# Designing a minibinder against a Planctomycetota STAS domain

The target is a STAS domain-containing protein from Planctomycetota, with the sequence: MANEFATLQLVQNGETTIVNFLDCENLDQINIAACREQITEIVQRNQTKTLSFEMSNVHLIPSGMLGLLASLRDIVSKIRILNPSDDVREVLEITKLNQIFDVRDEVVP

The starting design is a 66-residue minibinder: NSDERFLYDFKDFQVEFLRAPKDPDLRELYRYEFKKFERVFLKNGPDNPELQAIYASAKAVYDKIQ

A model of the two together, with the target as the first chain:
């Protein structure tokens, strides 16, 4: 269903946009369709070129979220994954998504 | 049950994949995730008609991208 409360928090506006999943550690709880709608609105409003996901709180990322993230290359120039846990990093390596996402460790304001 | 949640959640991934089914990186992701789905399904889900339908649909997609 559409119209669920926001699943993402906007941390930084602009050409490089940073979002996080609030205090959600296990992303299999997230409505993927609602998340896509929210991301699309953020990208359109901000004219985002690089979309960064701050993931220091994230321990589990389901297949649907991986598919969503990879598909966002259609609407932004770069997808960046900030501070992924060891578990998320391993998933990105196994799926080879670390080859198409810009994976970084850096302090986020 | 985390295995059962994974099986039902595969429909969401299938939806996301079918938005761009010719993308070679998404095809590779789908192949990896479907193999995992198939293993979990055969272990946990063969008696459940709803999961059987998800599996049949997911396998049809998998077969088309070989």
């Amino acid at each position: 269903m559409a119209n669920e409360f926001a699943t993402l928090q906007l941390v930084q506006n602009g050409e490089t946009t940073i979002v996080n999943f609030l205090d959600c550690e296990n992303l299999d709880q997230i409505n993927i369709a609602a998340c896509r709608e929210q991301i699309t609105e953020i990208v359109q409003r901000n004219q985002t070129k690089t979309l960064s996901f701050e993931m220091s709180n994230v321990h589990l990322i389901p297949s649907g979220m991986l598919g969503l993230l990879a598909s966002l290359r259609d609407i932004v120039s770069k997808i960046r994954i900030l501070n992924p846990s060891d578990d998320v990093r391993e998933v990105l390596e196994i799926t080879k998504l670390n080859q198409i996402f810009d994976v970084r460790d850096e302090v986020v304001p | 049950n985390s295995d059962e949640r994974f099986l039902y959640d595969f429909k969401d991934f299938q939806v996301e994949f079918l938005r761009a089914p010719k993308d070679p990186d998404l095809r590779e992701l789908y192949r990896y995730e479907f193999k995992k789905f198939e293993r979990v399904f055969l272990k946990n889900g063969p008696d459940n008609p709803e999961l059987q339908a998800i599996y049949a649909s997911a396998k049809a997609v998998y077969d088309k991208i070989q």

The site is largely helical. The binder's first helix lies against target Ile32, Ser63, Gly64, Gly67 and Leu68, with the charged Asp28 and Arg36 alongside. Its second helix meets target Leu66, Ala70, Thr95, Leu97 and Ile100, while binder Asp23 and Asp25 pair with target Arg73.

All structures and binding outcomes here are computed from models of the interface, and none is measured. Each variant is made from, and compared with, the best design so far, called the parent sequence. Swaps always refer to the binder.

## Leu29Ile

Leu29, in the second helix, rests against target Leu66, Thr95 and Leu97. With Leu29Ile, predicted binding comes out weaker than for the parent sequence, and the model cannot place the variant reliably. Isoleucine is as large and hydrophobic as leucine but branches closer to the backbone, so this patch probably selects for shape. Leu29 stays.

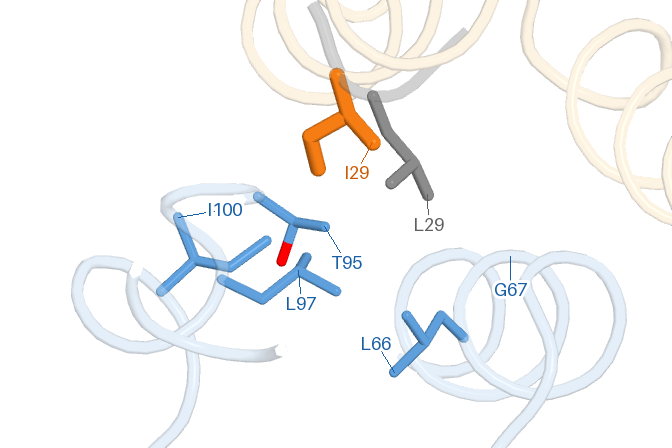
Leu29Ile near target Leu66, Thr95 and Leu97, with the old side chain in gray, the new one in orange and target residues in blue. Dashes in these pictures mark polar contacts in a single prediction; the text goes by what most predictions agree on, which may be fewer bonds.

## Arg19Asp and Asp23Trp

Arg19, in the first helix, touches the like-charged target Arg36. Asp23, in the following loop, forms a salt bridge with target Arg73. Should the binder carry both swaps, its affinity is predicted to fall. No dependable complex emerges. Aspartate might relieve repulsion at position 19, but tryptophan cannot keep the salt bridge at 23. Their effects cannot be separated, and neither is kept.

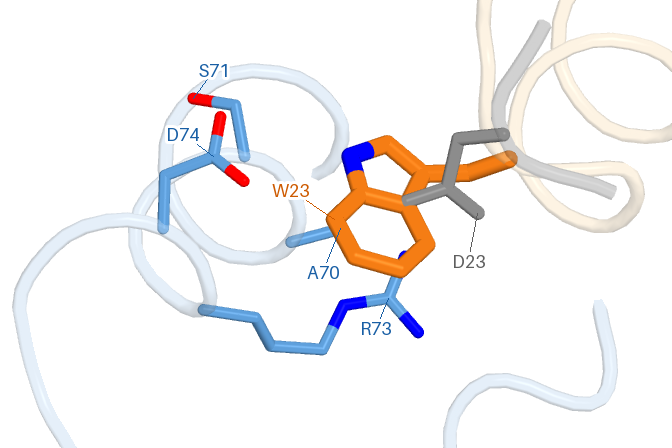
Asp23Trp beside target Ala70, Ser71, Arg73 and Asp74.

## Glu16Ser

Glu16, in the first helix, lies against target Ile32, Gly67 and Leu68 and forms a salt bridge with target Arg36. Predicted binding by the Glu16Ser variant trails far behind that of the parent sequence, and its placement is uncertain. Serine is short and neutral, so it likely gives up both the packing and the charge pairing. Glu16 is retained.

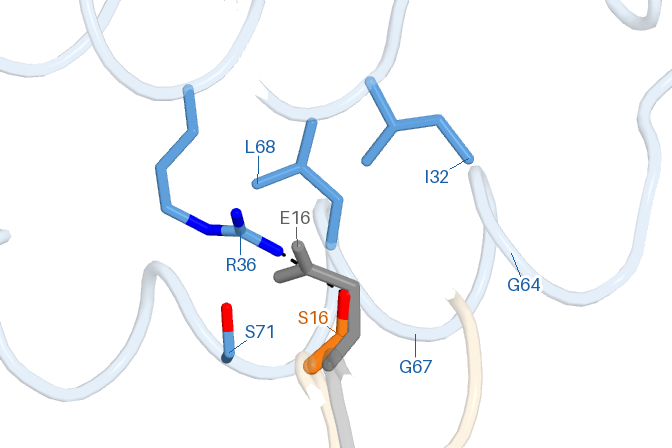
Glu16Ser among target Ile32, Arg36, Gly67 and Leu68.

## Asp9Glu and Leu29Met

Asp9, in the first helix, sits near the like-charged target Asp28, and Leu29 contacts target Leu66, Thr95 and Leu97. Following these swaps, the binder is expected to bind much less tightly. It finds no convincing position on the target. Glutamate preserves the negative charge, while methionine replaces a branched side chain with a more flexible one. Either could be responsible, and both are dropped.

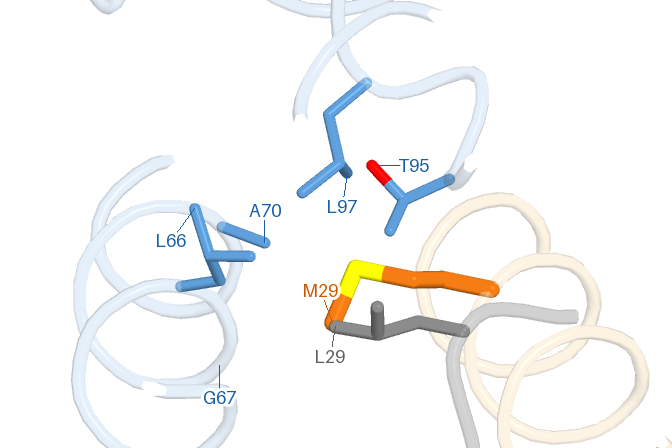
Leu29Met near target Leu66, Thr95 and Leu97.

## Asp9Ser and Glu33Leu

Asp9 is still close to target Asp28. Glu33, in the second helix, touches target Ser63 and hydrogen-bonds to it. Introducing Asp9Ser and Glu33Leu raises predicted binding, and both enter the parent sequence.

Each new residue only grazes target Ser63. Binder Arg5, Phe13 and Leu26 also lose packing against target Asp28, Gly64 and Ala70, respectively, so added contact does not explain the gain. Removing negative charge near Asp28, or avoiding a partly buried carboxylate beside Ser63, may help, but neither swap can be credited alone.

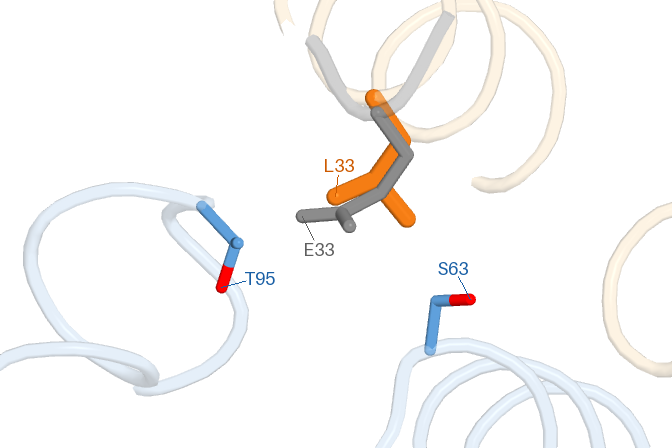
Glu33Leu beside target Ser63 and Thr95.

## Asp12Gly, Glu16Lys and Asp23Arg

Asp12, in the first helix, touches target Ile32. Glu16 pairs with target Arg36, and Asp23 pairs with target Arg73 while lying near target Asp74. Consider these swaps together, which greatly worsen predicted binding and leave the complex ill-defined. The charge reversals would set positive side chains against the target's arginines, and glycine both removes a side chain and tends to loosen a helix. All may contribute, and none is kept.

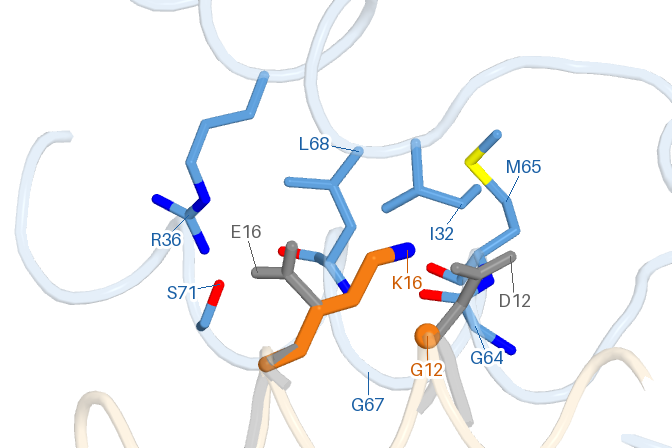
Glu16Lys and Asp12Gly, laid onto the earlier design's pose, near target Ile32, Arg36 and Leu68.

## Leu29Ile alongside Ser9 and Leu33

In the current parent sequence, Leu29 contacts target Thr95 and Leu97. With Leu29Ile, predicted binding again comes out weaker.

This time a complex can be examined. Ile29 leaves target Thr95 and lies against Lys96, Leu97 and Ile100. Binder Leu26 gains contact with target Ala70 and Ile100, and binder Tyr32 hydrogen-bonds to the backbone of target Ile94. New contacts thus need not mean a better fit: isoleucine appears to shift how the helix sits. Leucine remains.

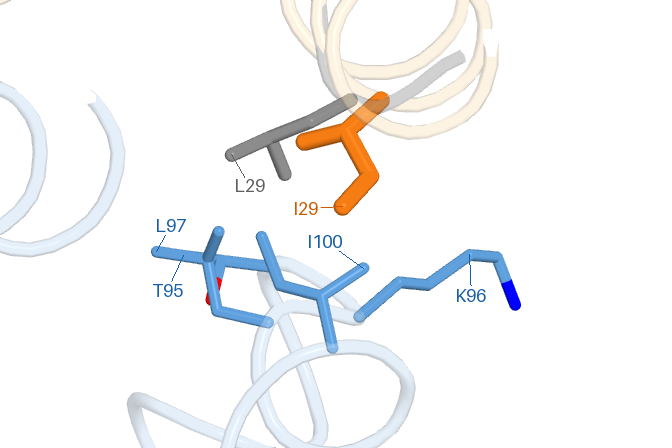
Leu29Ile, with the old binder laid onto the new pose, near target Thr95, Lys96, Leu97 and Ile100.

## Asp12Glu, Glu16Asp and Tyr32Thr

Asp12 touches target Ile32, Glu16 reaches target Arg36, and Tyr32, in the second helix, covers target Ile94 and Thr95. Should the binder carry all these swaps, its predicted affinity falls sharply, with no trustworthy docking arrangement. Charge is unchanged, which points to size and shape. Aspartate may be too short at 16, and threonine cannot match a ring's surface at 32, though the loss cannot be apportioned. The parent sequence stands.

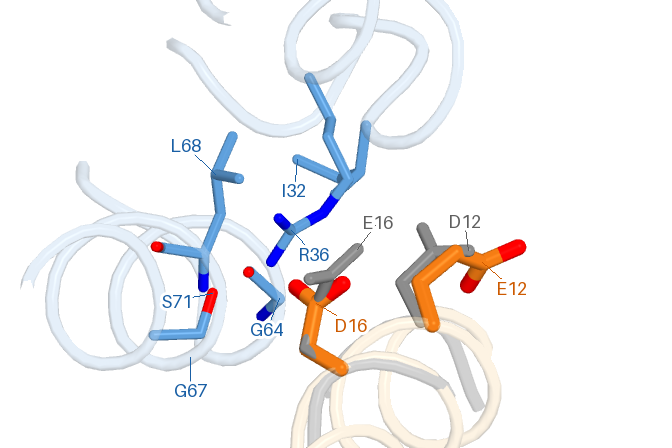
Glu16Asp and Asp12Glu, laid onto the earlier design's pose, near target Ile32, Arg36 and Leu68.

## Ala20Val and Tyr32Phe

Ala20, in the loop after the first helix, just brushes target Asp74, while Tyr32 lies on target Ile94 and Thr95. Predicted binding by the double variant surpasses that of the parent sequence, and both swaps are carried forward.

Val20 settles against target Ser71 and Asp74, and Phe32 stays on target Ile94. Farther away, binder Ser9 gains hydrogen bonds with target Ser63. Valine plausibly fills space that alanine leaves open, and the tyrosine hydroxyl seems dispensable, but the credit belongs to the pair.

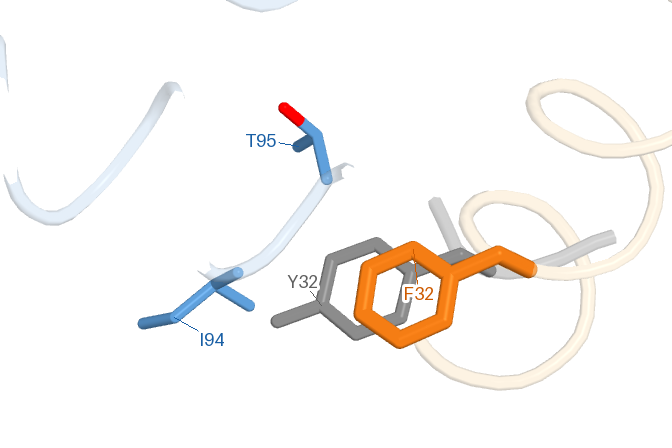
Tyr32Phe beside target Ile94 and Thr95.

## Val61Gly

Val61, in the third helix, has no persistent contact with the target. Following Val61Gly, the binder is predicted to bind more tightly, and the swap is kept. Gly61 is also clear of the target, while binder Ser9 loses a backbone hydrogen bond to target Ser63 and binder Leu26 loses contact with target Ser71. These changes do not account for the gain.

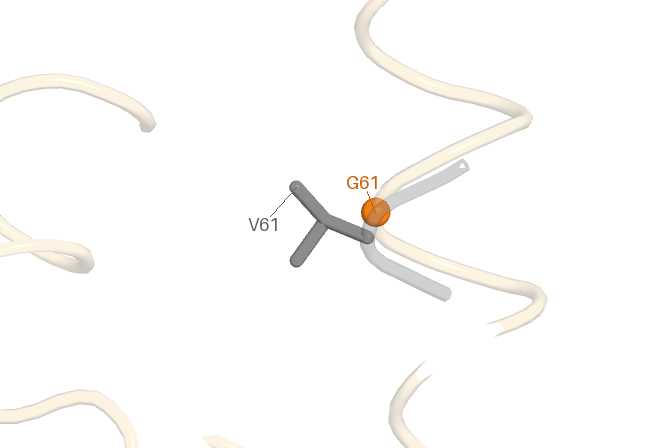
Val61Gly, with no target residue close enough to be drawn.

## Phe6His

Phe6, early in the first helix, makes only glancing contact with target Ser63. Introducing Phe6His lowers predicted binding substantially, and the model no longer settles on a complex. So light a contact hardly explains the loss. The nonpolar ring may instead support the binder's own fold in a way that the smaller, polar histidine cannot. Phe6 stays.

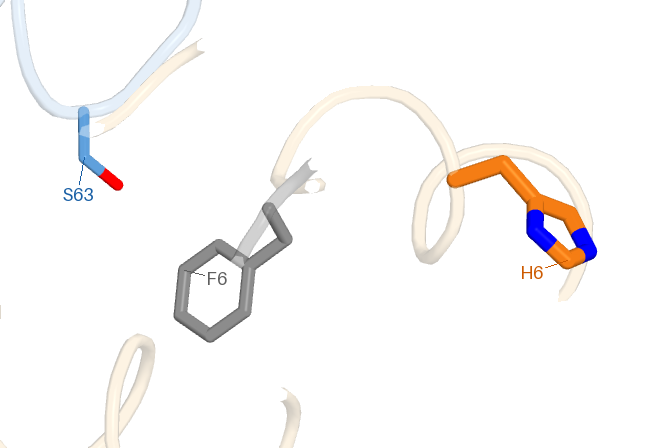
Phe6His, laid onto the earlier design's pose, near target Ser63.

## Leu7Phe

Neighboring Leu7 makes no lasting contact with the target. Consider Leu7Phe, which improves predicted binding and joins the parent sequence. Phe7 does not engage the target either, but a hydrogen bond appears between the backbones of binder Ser9 and target Gly64. The larger side chain may act indirectly, by adjusting how the first helix sits.

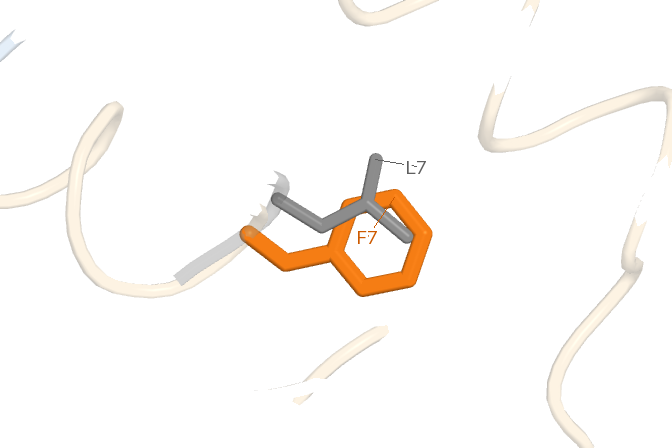
Leu7Phe, with no target residue near enough to be shown.

## Leu33His

Leu33 now rests on target Ser63. With Leu33His, predicted binding comes out far weaker than for the parent sequence. His33 touches the same serine, and binder Ser9 even regains a backbone hydrogen bond to it, so the contacts do not reveal the cause. A rigid, polar ring may suit this space less well than an aliphatic chain. Leu33 is retained.

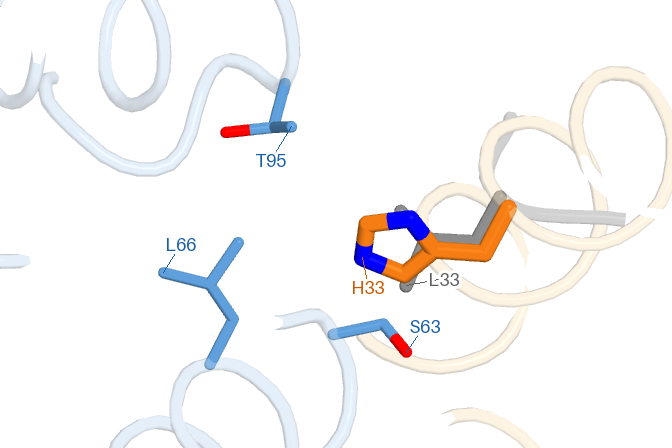
Leu33His near target Ser63, Leu66 and Thr95.

## Asp3Gln, Lys36Arg and Lys43Arg

Asp3 lies in the first helix, and Lys36 and Lys43 in the second. None touches the target consistently. Should the binder carry these swaps, its affinity is expected to rise, and all are adopted. Binder Arg36 skims target Ile94, while Gln3 and Arg43 remain out of contact. That small addition or the loss of a negative charge might help, but the cause is unresolved.

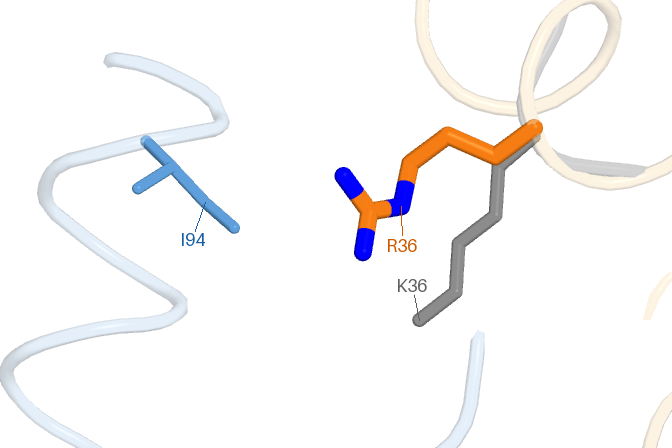
Lys36Arg beside target Ile94.

## Ser9Asp and Leu33His

Ser9 hydrogen-bonds to the backbone of target Ser63 and Gly64, and Leu33 lies against target Ser63. Predicted binding by this double variant falls far short of that of the parent sequence, and neither swap is kept.

Asp9 touches target Pro62 and Ser63 and still hydrogen-bonds to the Ser63 and Gly64 backbone, also bonding to Ser63's side chain. His33 stays on that serine, but binder Leu29 loses contact with target Leu66. Since Leu33His alone already causes a large predicted loss, this result says little against aspartate at 9.

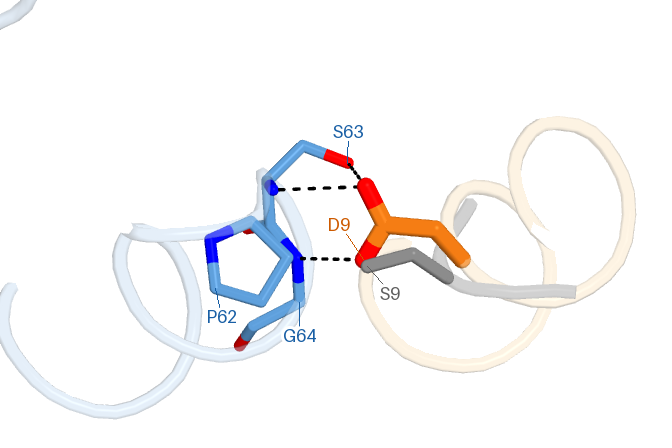
Ser9Asp beside target Pro62, Ser63 and Gly64.

## Asp12Gly and Phe32Thr

Asp12 contacts target Ile32, and Phe32 spans target Ile94 and Thr95. Following these swaps, the binder is predicted to bind far less tightly, and its position becomes uncertain. Both remove packing surface and introduce residues less suited to helices. Neither is tested alone, so the blame is shared, and both are discarded.

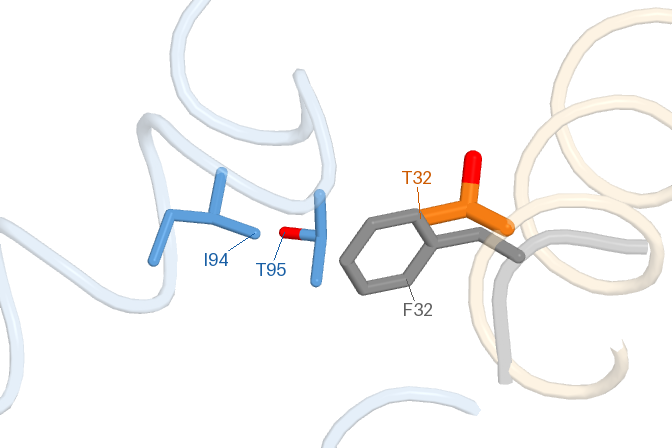
Phe32Thr beside target Ile94 and Thr95.

## The final design

The best design overall carries Asp3Gln, Leu7Phe, Asp9Ser, Ala20Val, Tyr32Phe, Glu33Leu, Lys36Arg, Lys43Arg and Val61Gly. It is predicted to bind far better than the starting design, and its interface is modelled with confidence.

Its sequence is: NSQERFFYSFKDFQVEFLRVPKDPDLRELYRFLFKRFERVFLRNGPDNPELQAIYASAKAGYDKIQ

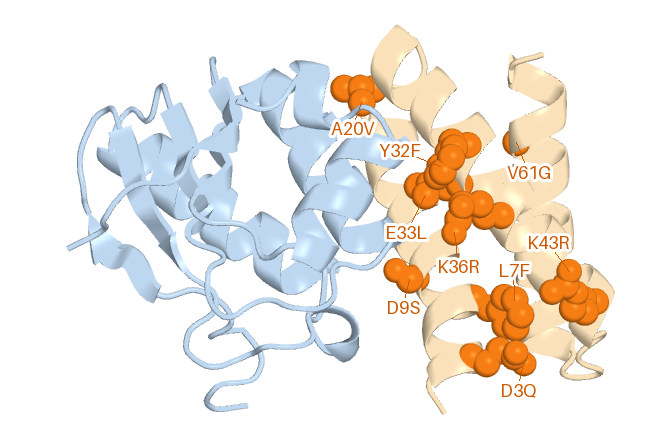
The whole final complex, with the target in pale blue, the binder in pale orange and side chains that differ from the start as orange spheres.

## What this target wants from a binder

Along the binder's first helix and loop, the predictions favor acids that meet the target's arginines. Glu16 has the clearest support: it pairs with target Arg36, lies against Ile32, Gly67 and Leu68, and hydrogen-bonds to Ser71. Binder Asp23 and Asp25 pair with target Arg73, and binder Arg5 with target Asp28. Binder Ser9 bonds to the backbone of target Ser63 and Gly64, Phe13 covers target Ser63 and Gly67, Asp12 touches target Ile32, and Val20 fits against target Ser71 and Asp74.

Along the second helix, the predictions favor well-shaped nonpolar side chains: leucine at 29 for target Leu66, Thr95 and Leu97, an aromatic ring at 32 for target Ile94 and Thr95, and leucine at 33 beside target Ser63. Binder Leu26 adds contact with target Ala70.

Single swaps argue against serine at 16, isoleucine at 29 and histidine at 6 or 33. Evidence against glycine at 12, threonine at 32, methionine at 29 and charge reversal at 16 or 23 comes only from combined swaps and is less certain. Away from the interface, the predictions also favor Phe7 and Gly61, for reasons that direct contact with the target cannot explain.